The target is a MORN repeat variant from Inquilinus.

Target sequence: MNQRFDDNPCETIYAEDATRIMEQRWYRRFSDGEAGYVLHRDGAPARVEYHENGAVRREDWFQAGRYHQTGKPAVTVYHPDGSPKFEWWFLADEAHRDDGPAYIHYGRDGSRLERWYRHNHRHRTNGPAVVERDRDGAVVKAEWWLGGKEITAAAEAFLAETGTRWPFDARSEARFLEQALRRAA

Starting minibinder sequence: MKEYRKLKKEFIKFRNEYEETYDKYLEYLLENDGSNPKTKKLYKKLSKLREKMDKAFKKMYKIEKKMKKQ

The predicted pose of the binder on its target:
């Protein structure tokens, strides 16, 4: 299908005073086989929102109307001072990241919430897929998930029996998958 | 012209509802897994809203092309 357009129009939404930009959006106006305006931009966010002080509040990356980015978050939200608030990683509207959590929340107190996803399912093979850390970096919650199934009890039994620490190396990961899946069955 | 403006209002209404629904969908995806029934229901709603947006846009596009041929 031909997906090219002659332009990549930007819609700008202004504050009530008509001078301050609140939001910008970039579109593909039309493509064969698609039935409407879709958010899209190569090499830059396709939707940007701003705080009242003019700082970036949110950046959204889209390809052909779907949240999408490789190697970086597809959604990043910022506090007014520019510090990150949270991020999501997406491939074509599916929460997904191979090399880290697909969702991170940065608590104002320095705490962190991390969640690993593979194609919209909570999933991690070398450590817990849900990790919460307090302001000192200490783990205060850990949940283990494979393909959308919570296996925390089986994973904790594996750790207790083997003395293994996470994140796992390849050998420990293979052993974990074999043993933890048998326990969760 | 009145038809075009009506379609544009309709498109914006569906776009706003789509975006609100997407925010709720992300909340459910965050607190649950993607196979959760409520998460799936929200995803299905997003698909329906996209279809409505596409219908409105196609009609707007045809009107725009007629206006530009002059």
């Amino acid at each position: 299908m031909n997906q090219r357009f002659d332009d990549n129009p930007c819609e700008t939404i202004y504050a009530e005073d008509a001078t301050r930009i609140m939001e910008q959006r970039w579109y593909r106006r039309f493509s064969d086989g698609e039935a409407g305006y879709v958010l899209h931009r190569d090499g830059a966010p396709a939707r940007v929102e701003y705080h009242e002080n003019g700082a970036v509040r949110r950046e959204d990356w889209f390809q052909a109307g779907r949240y999408h980015q490789t190697g970086k978050p597809a959604v990043t939200v910022y506090h007014p001072d520019g510090s990150p608030k949270f991020e999501w990683w997406f491939l074509a509207d599916e929460a997904h990241r191979d090399d880290g959590p697909a969702y991170i929340h940065y608590g104002r107190d320095g705490s962190r919430l991390e969640r690993w996803y593979r194609h919209n399912h909570r999933h991690r093979t070398n450590g817990p897929a849900v990790v919460e850390r307090d302001r000192d970096g200490a783990v205060v919650k850990a949940e283990w998930w494979l393909g959308g199934k919570e296996i925390t009890a089986a994973a904790e039994a594996f750790l207790a029996e083997t003395g293994t620490r996470w994140p796992f190396d390849a050998r420990s990961e293979a052993r974990f998958l074999e043993q933890a899946l048998r326990r969760a069955a | 012209m009145k038809e075009y403006r009506k379609l544009k209002k309709e498109f914006i209404k569906f776009r706003n509802e789509y975006e609100e629904t997407y925010d709720k969908y992300l909340e459910y995806l965050l607190e649950n897994d993607g196979s959760n029934p409520k998460t799936k229901k929200l995803y299905k709603k997003l698909s329906k809203l996209r279809e409505k947006m596409d219908k409105a846009f196609k009609k707007m596009y045809k009107i725009e092309k007629k206006m530009k041929k002059q």

All structures and outcomes described here come from computational predictions, evaluated at the binding interface rather than measured.

## Round 1: L26I

L26I, in the binder's first helix, is predicted to diminish binding. Leu26 rests against the target's Phe90, and isoleucine keeps that contact while also reaching Trp88. Farther along the binder, however, the loop residue Asp33 loses its hydrogen bonds to target His121 and the Arg122 backbone, along with its contact with Gly148. Isoleucine branches close to the backbone and may subtly change how the helix sits. The starting design remains the parent.

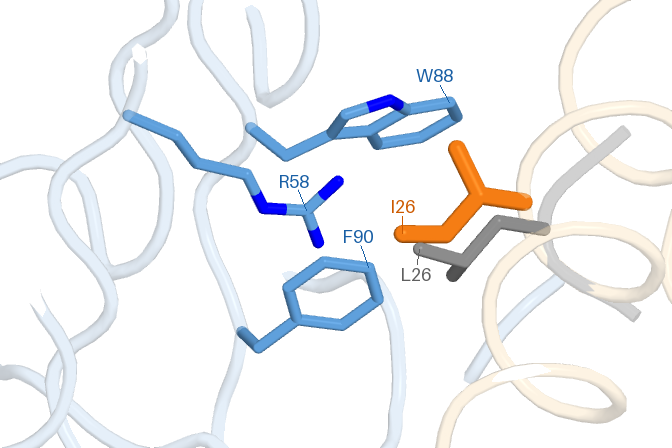
L26I, with the old side chain in gray, the new one in orange, and target residues Arg58, Trp88 and Phe90 in blue. Only one of the repeated predictions is pictured each time, with dashes for its possible hydrogen bonds; some don't hold up in repeat predictions, and the text doesn't count them.

## Round 2: Y25E

With Y25E, the design is predicted to bind far more weakly. In the parent, Tyr25 extends from the first helix to hydrogen-bond with the target's Asn120. The variant cannot be placed on the target reliably, so its contacts are unknown. Glutamate is shorter and brings a negative charge near an acidic stretch of the target, which may be the problem. Tyr25 stays.

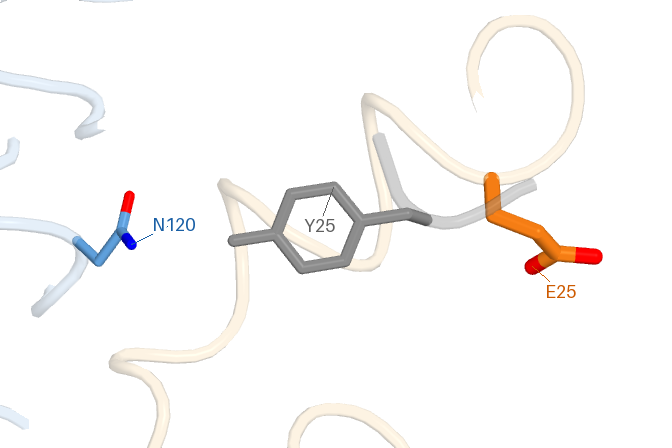
Y25E beside target Asn120, with the variant laid onto the parent's pose.

## Round 3: L26M

L26M is predicted to boost binding greatly. Where leucine touches only the target's Phe90, methionine lies against both Phe90 and Trp88. Nearby, binder Leu29 also reaches Phe90, and binder Tyr25 gains a hydrogen bond to the backbone of target Asp93.

Isoleucine touches the same rings yet ranks worse, so reaching Trp88 cannot be the whole explanation. More likely, the flexible, unbranched methionine adapts to this aromatic surface while letting its neighbors settle in. This variant becomes the parent.

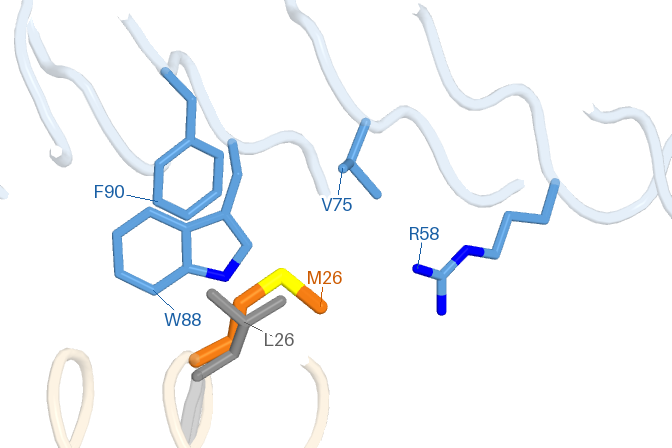
L26M with target Arg58, Val75, Trp88 and Phe90.

## Round 4: E19Y

E19Y ranks worse than the parent. Glu19, in the binder's first helix, forms a salt bridge with the target's Arg25. Tyrosine gives this up to lean on target Leu39 and Phe62, and binder Met26 loses touch with Trp88. The added nonpolar contact apparently does not repay the lost charge pairing, and Glu19 is retained.

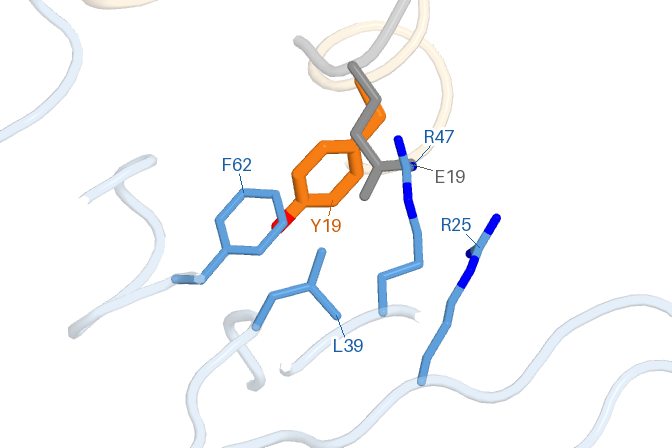
E19Y with target Arg25, Leu39, Arg47 and Phe62.

## Round 5: E19D and F57V

Together, E19D and F57V leave predicted binding about the same. Aspartate preserves the salt bridge to the target's Arg25 and also pairs with Arg47. In the binder's second helix, Phe57 has no consistent partner in this parent, whereas valine meets target Gly36 and Tyr37. Binder Asp33 meanwhile loses its hydrogen bond to His121 and its contact with Gly148.

The result fits the idea that position 19 mainly needs a negative charge, although the two mutations could be masking each other. Neither is carried forward.

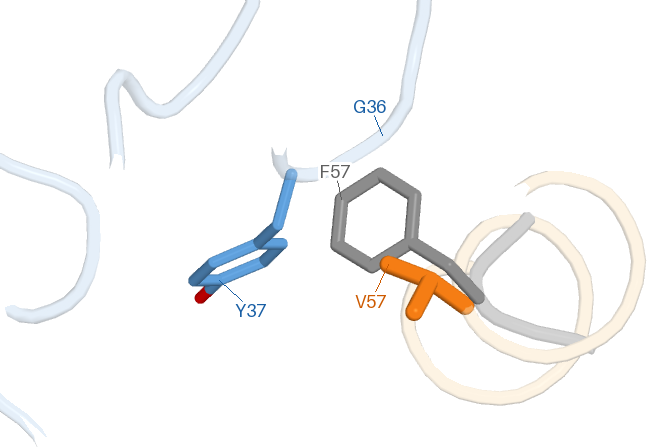
F57V near target Gly36 and Tyr37, with the parent binder laid onto the new pose.

## Round 6: Y4F and Y22F

The pair Y4F and Y22F is predicted to improve binding. Both remove a hydroxyl group from the first helix. Position 4 makes no lasting contact with the target before or after. At position 22, phenylalanine stays against target Tyr67, Phe90 and Asp93 but lacks tyrosine's hydrogen bond to Asp93.

Burying a hydroxyl means stripping away its water, a cost that a hydrogen bond does not always recover. That could explain the gain, but this round alone cannot assign it to either mutation. Both enter the new parent.

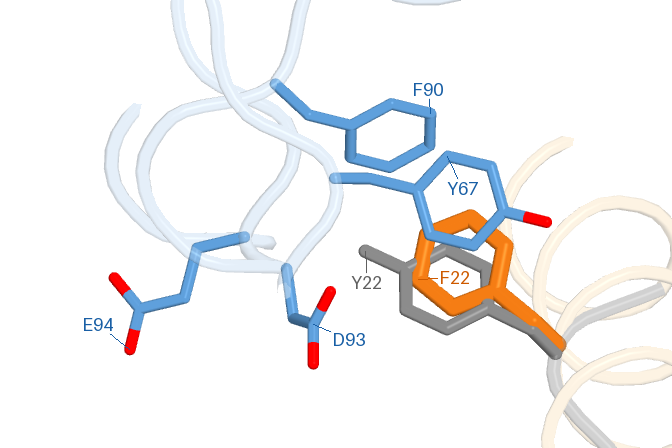
Y22F with target Tyr67, Phe90, Asp93 and Glu94.

## Round 7: G34A

G34A is predicted to impair binding. Gly34, in the loop between the binder's helices, makes a backbone-to-backbone hydrogen bond with the target's Asn120. Alanine touches Asn120 and His121 but loses that bond. Binder Leu29 also parts from Asn120, and binder Tyr25 and Tyr43 lose contacts with target Asp93. Glycine can adopt backbone angles that other residues resist, so even a methyl group may distort this turn. The parent is unchanged.

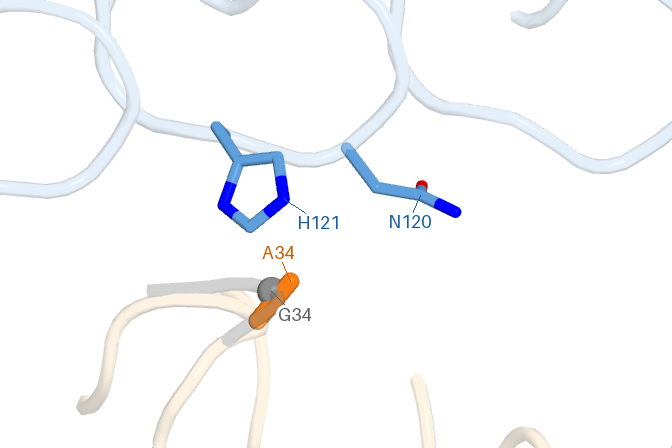
G34A beside target Asn120 and His121.

## Round 8: Y43K

Y43K makes little difference to predicted binding. Tyr43, in the second helix, lies against the target's Asp93 and Glu94 and hydrogen-bonds to the latter. Lysine forms a salt bridge with Glu94 instead. Binder Arg50 loses its own salt bridge to Asp93 while gaining a hydrogen bond to the target's Ala64 backbone. These exchanges seem to cancel, and the parent keeps Tyr43.

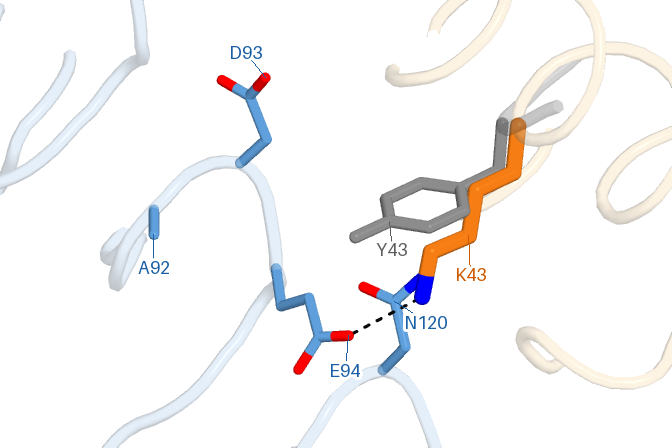
Y43K with target Ala92, Asp93, Glu94 and Asn120.

## Round 9: D33N and G34D

A variant carrying D33N and G34D is predicted to bind more weakly. In the parent, Asp33 hydrogen-bonds to target His121 and the Arg122 backbone and touches Gly148, while Gly34 bonds to the Asn120 backbone. Neither replacement holds a stable contact with the target. Losing glycine may again upset the turn, although the change at position 33 could also contribute. Both mutations are dropped.

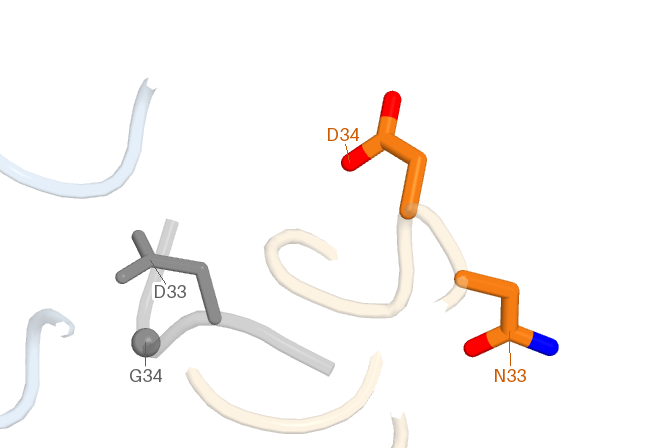
D33N and G34D, with the parent binder laid onto the new pose and no target residue close enough to be drawn.

## Round 10: L30E

L30E ranks about level with the parent. Near the end of the first helix, Leu30 nestles against the target's Trp88, Tyr103 and Arg115, while its backbone hydrogen-bonds to Arg115 and Arg122. Glutamate keeps those backbone bonds and, of that packing, only the contact with Tyr103, to which it adds a hydrogen bond. The position may tolerate such different chemistry because its backbone does much of the work. Leu30 remains.

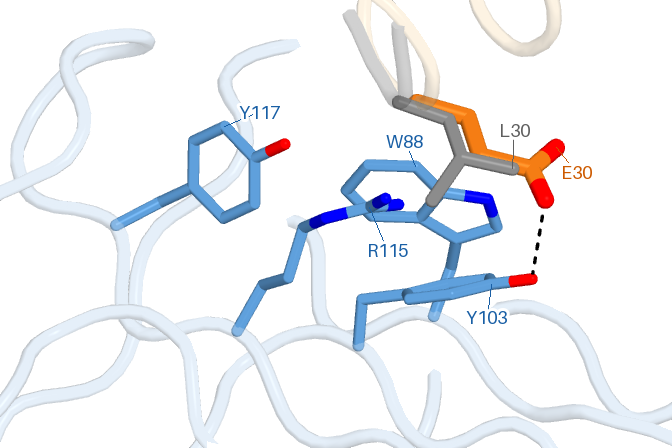
L30E with target Trp88, Tyr103, Arg115 and Tyr117.

## Round 11: F22L and D33E

Combining F22L with D33E has no clear effect on predicted binding. Leucine still meets the target's Tyr67 and Asp93 but no longer reaches Phe90. The longer Glu33 leaves target His121, keeps the Arg122 backbone bond and the Gly148 contact, and now lies against Arg122 and Trp145. Elsewhere, small packing gains accompany lost polar contacts, including the salt bridge from binder Asp23 to target Arg58. Each mutation may be tolerated, or one may offset the other. Neither is adopted.

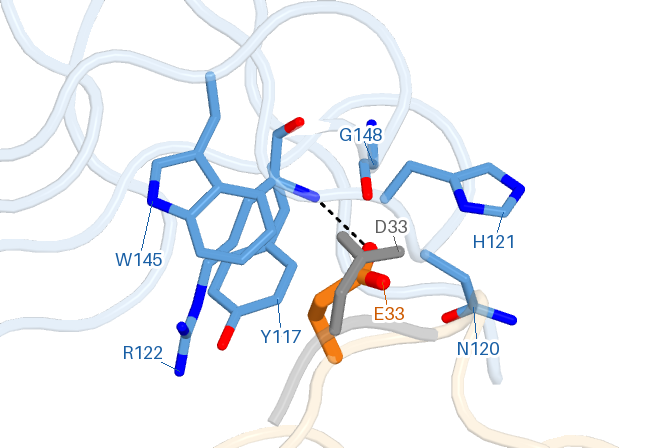
D33E with target Tyr117, Asn120, His121, Arg122, Trp145 and Gly148.

## Round 12: R50F

With R50F, the design is predicted to bind more tightly. Arg50, in the second helix, forms a salt bridge with the target's Asp93 but also presses against Arg66, another positive residue. Phenylalanine sacrifices the salt bridge and lies against target Gly65 and Arg66, probably relieving repulsion while keeping the surface covered.

Other contacts shift too: binder Phe11 and Phe57 reach target Val38, with Phe57 leaving the loop just before it, and binder Arg15 meets target Leu39. R50F joins the parent.

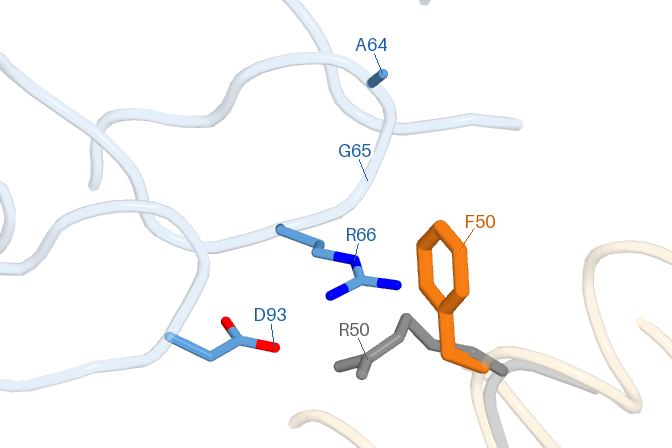
R50F with target Ala64, Gly65, Arg66 and Asp93.

## Round 13: F22Y

Restoring tyrosine with F22Y is predicted to diminish binding sharply. The ring still sits against the target's Tyr67, Phe90 and Asp93, and now hydrogen-bonds to both the side chain and backbone of Asp93. Yet binder Arg15, Tyr18 and Met26 lose their packing against target Leu39, Tyr67 and Val75, respectively.

Accommodating the hydroxyl may pull the helix out of its best fit. Because this mutation is made alone, it also supports Y22F as a source of the gain in round 6. Phe22 stays.

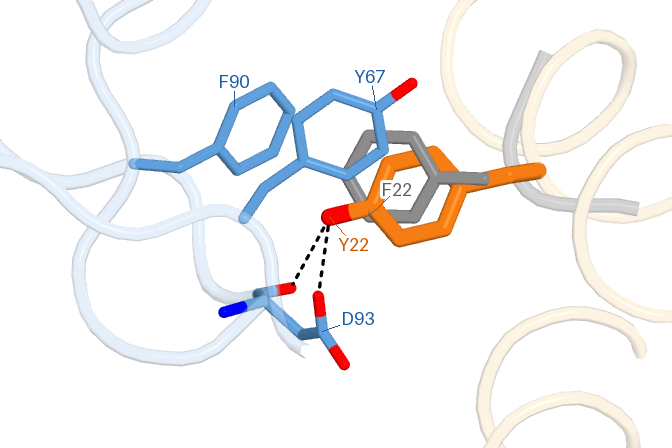
F22Y with target Tyr67, Phe90 and Asp93.

## Round 14: D23L

D23L is predicted to impair binding. Asp23, in the first helix, pairs with the target's Arg58, whereas leucine only grazes it. Binder Arg15, Tyr18 and Met26 lose the same packing as in round 13, and a new hydrogen bond from the binder's Asn32 backbone to target Arg122 does not appear to compensate. Since the salt bridge also disappears in round 11 without a net penalty, the disturbed packing may share the blame. The parent keeps Asp23.

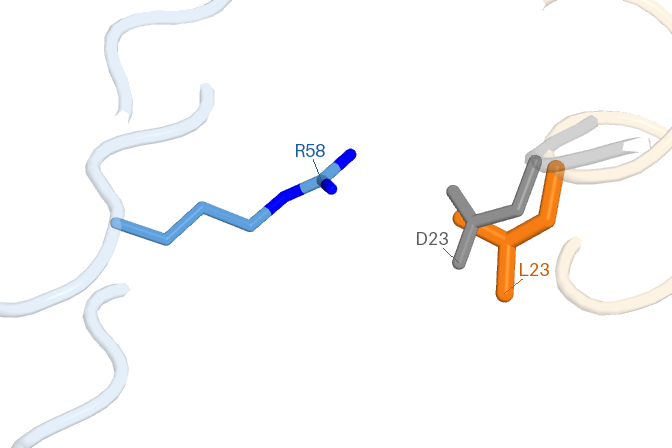
D23L beside target Arg58.

## Round 15: N16Q

Predicted binding is essentially unchanged by N16Q. Although position 16 lies in the first helix, neither asparagine nor the slightly longer glutamine engages the target consistently, so a neutral result is unsurprising. The mutation is not kept.

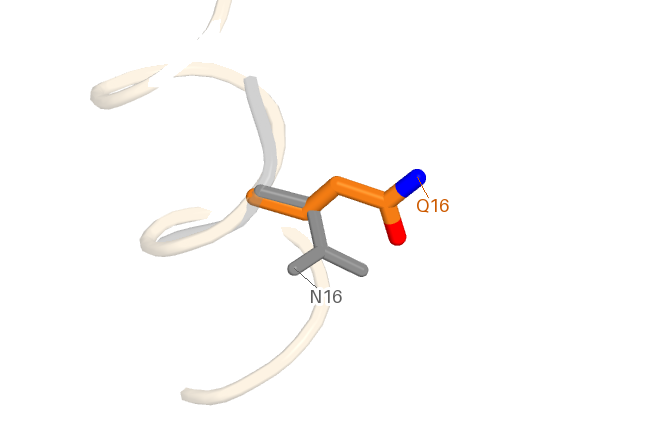
N16Q, with no target residue close enough to be drawn.

## The resulting design

The best design is the parent from round 12, carrying Y4F, Y22F, L26M and R50F. It is predicted to bind far more tightly than the starting design, and its interface is modelled with confidence.

Final sequence: MKEFRKLKKEFIKFRNEYEETFDKYMEYLLENDGSNPKTKKLYKKLSKLFEKMDKAFKKMYKIEKKMKKQ

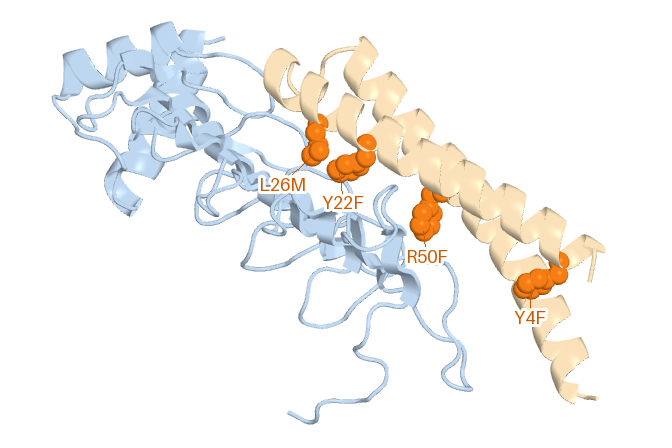
The whole final complex, with the target in pale blue, the binder in pale orange, and side chains that differ from the start as orange spheres.

## What the predictions favor

The binder's first helix carries much of the interface. The predictions favor flexible methionine at position 26, against the target's Val75, Trp88 and Phe90, and a nonpolar side chain at 22, with phenylalanine the best supported. Around these, they favor tyrosine at 25 to reach target Asn120 and acidic residues at 19 and 23 to face Arg25, Arg47 and Arg58.

In the binder's loop, glycine at 34 preserves a backbone bond to target Asn120, beside the contacts made by binder Asp33. In the second helix, phenylalanine at 50 suits the target's Arg66 better than arginine does. Binder positions 16, 30 and 43 accept the substitutions tried.

The changes to avoid are a hydroxyl on the ring at 22, glutamate at 25, isoleucine at 26, a side chain at 34, and trading the acids at 19 or 23 for bulky uncharged residues. On this target, an extra hydrogen bond or salt bridge is a poor guide unless the surrounding packing survives with it.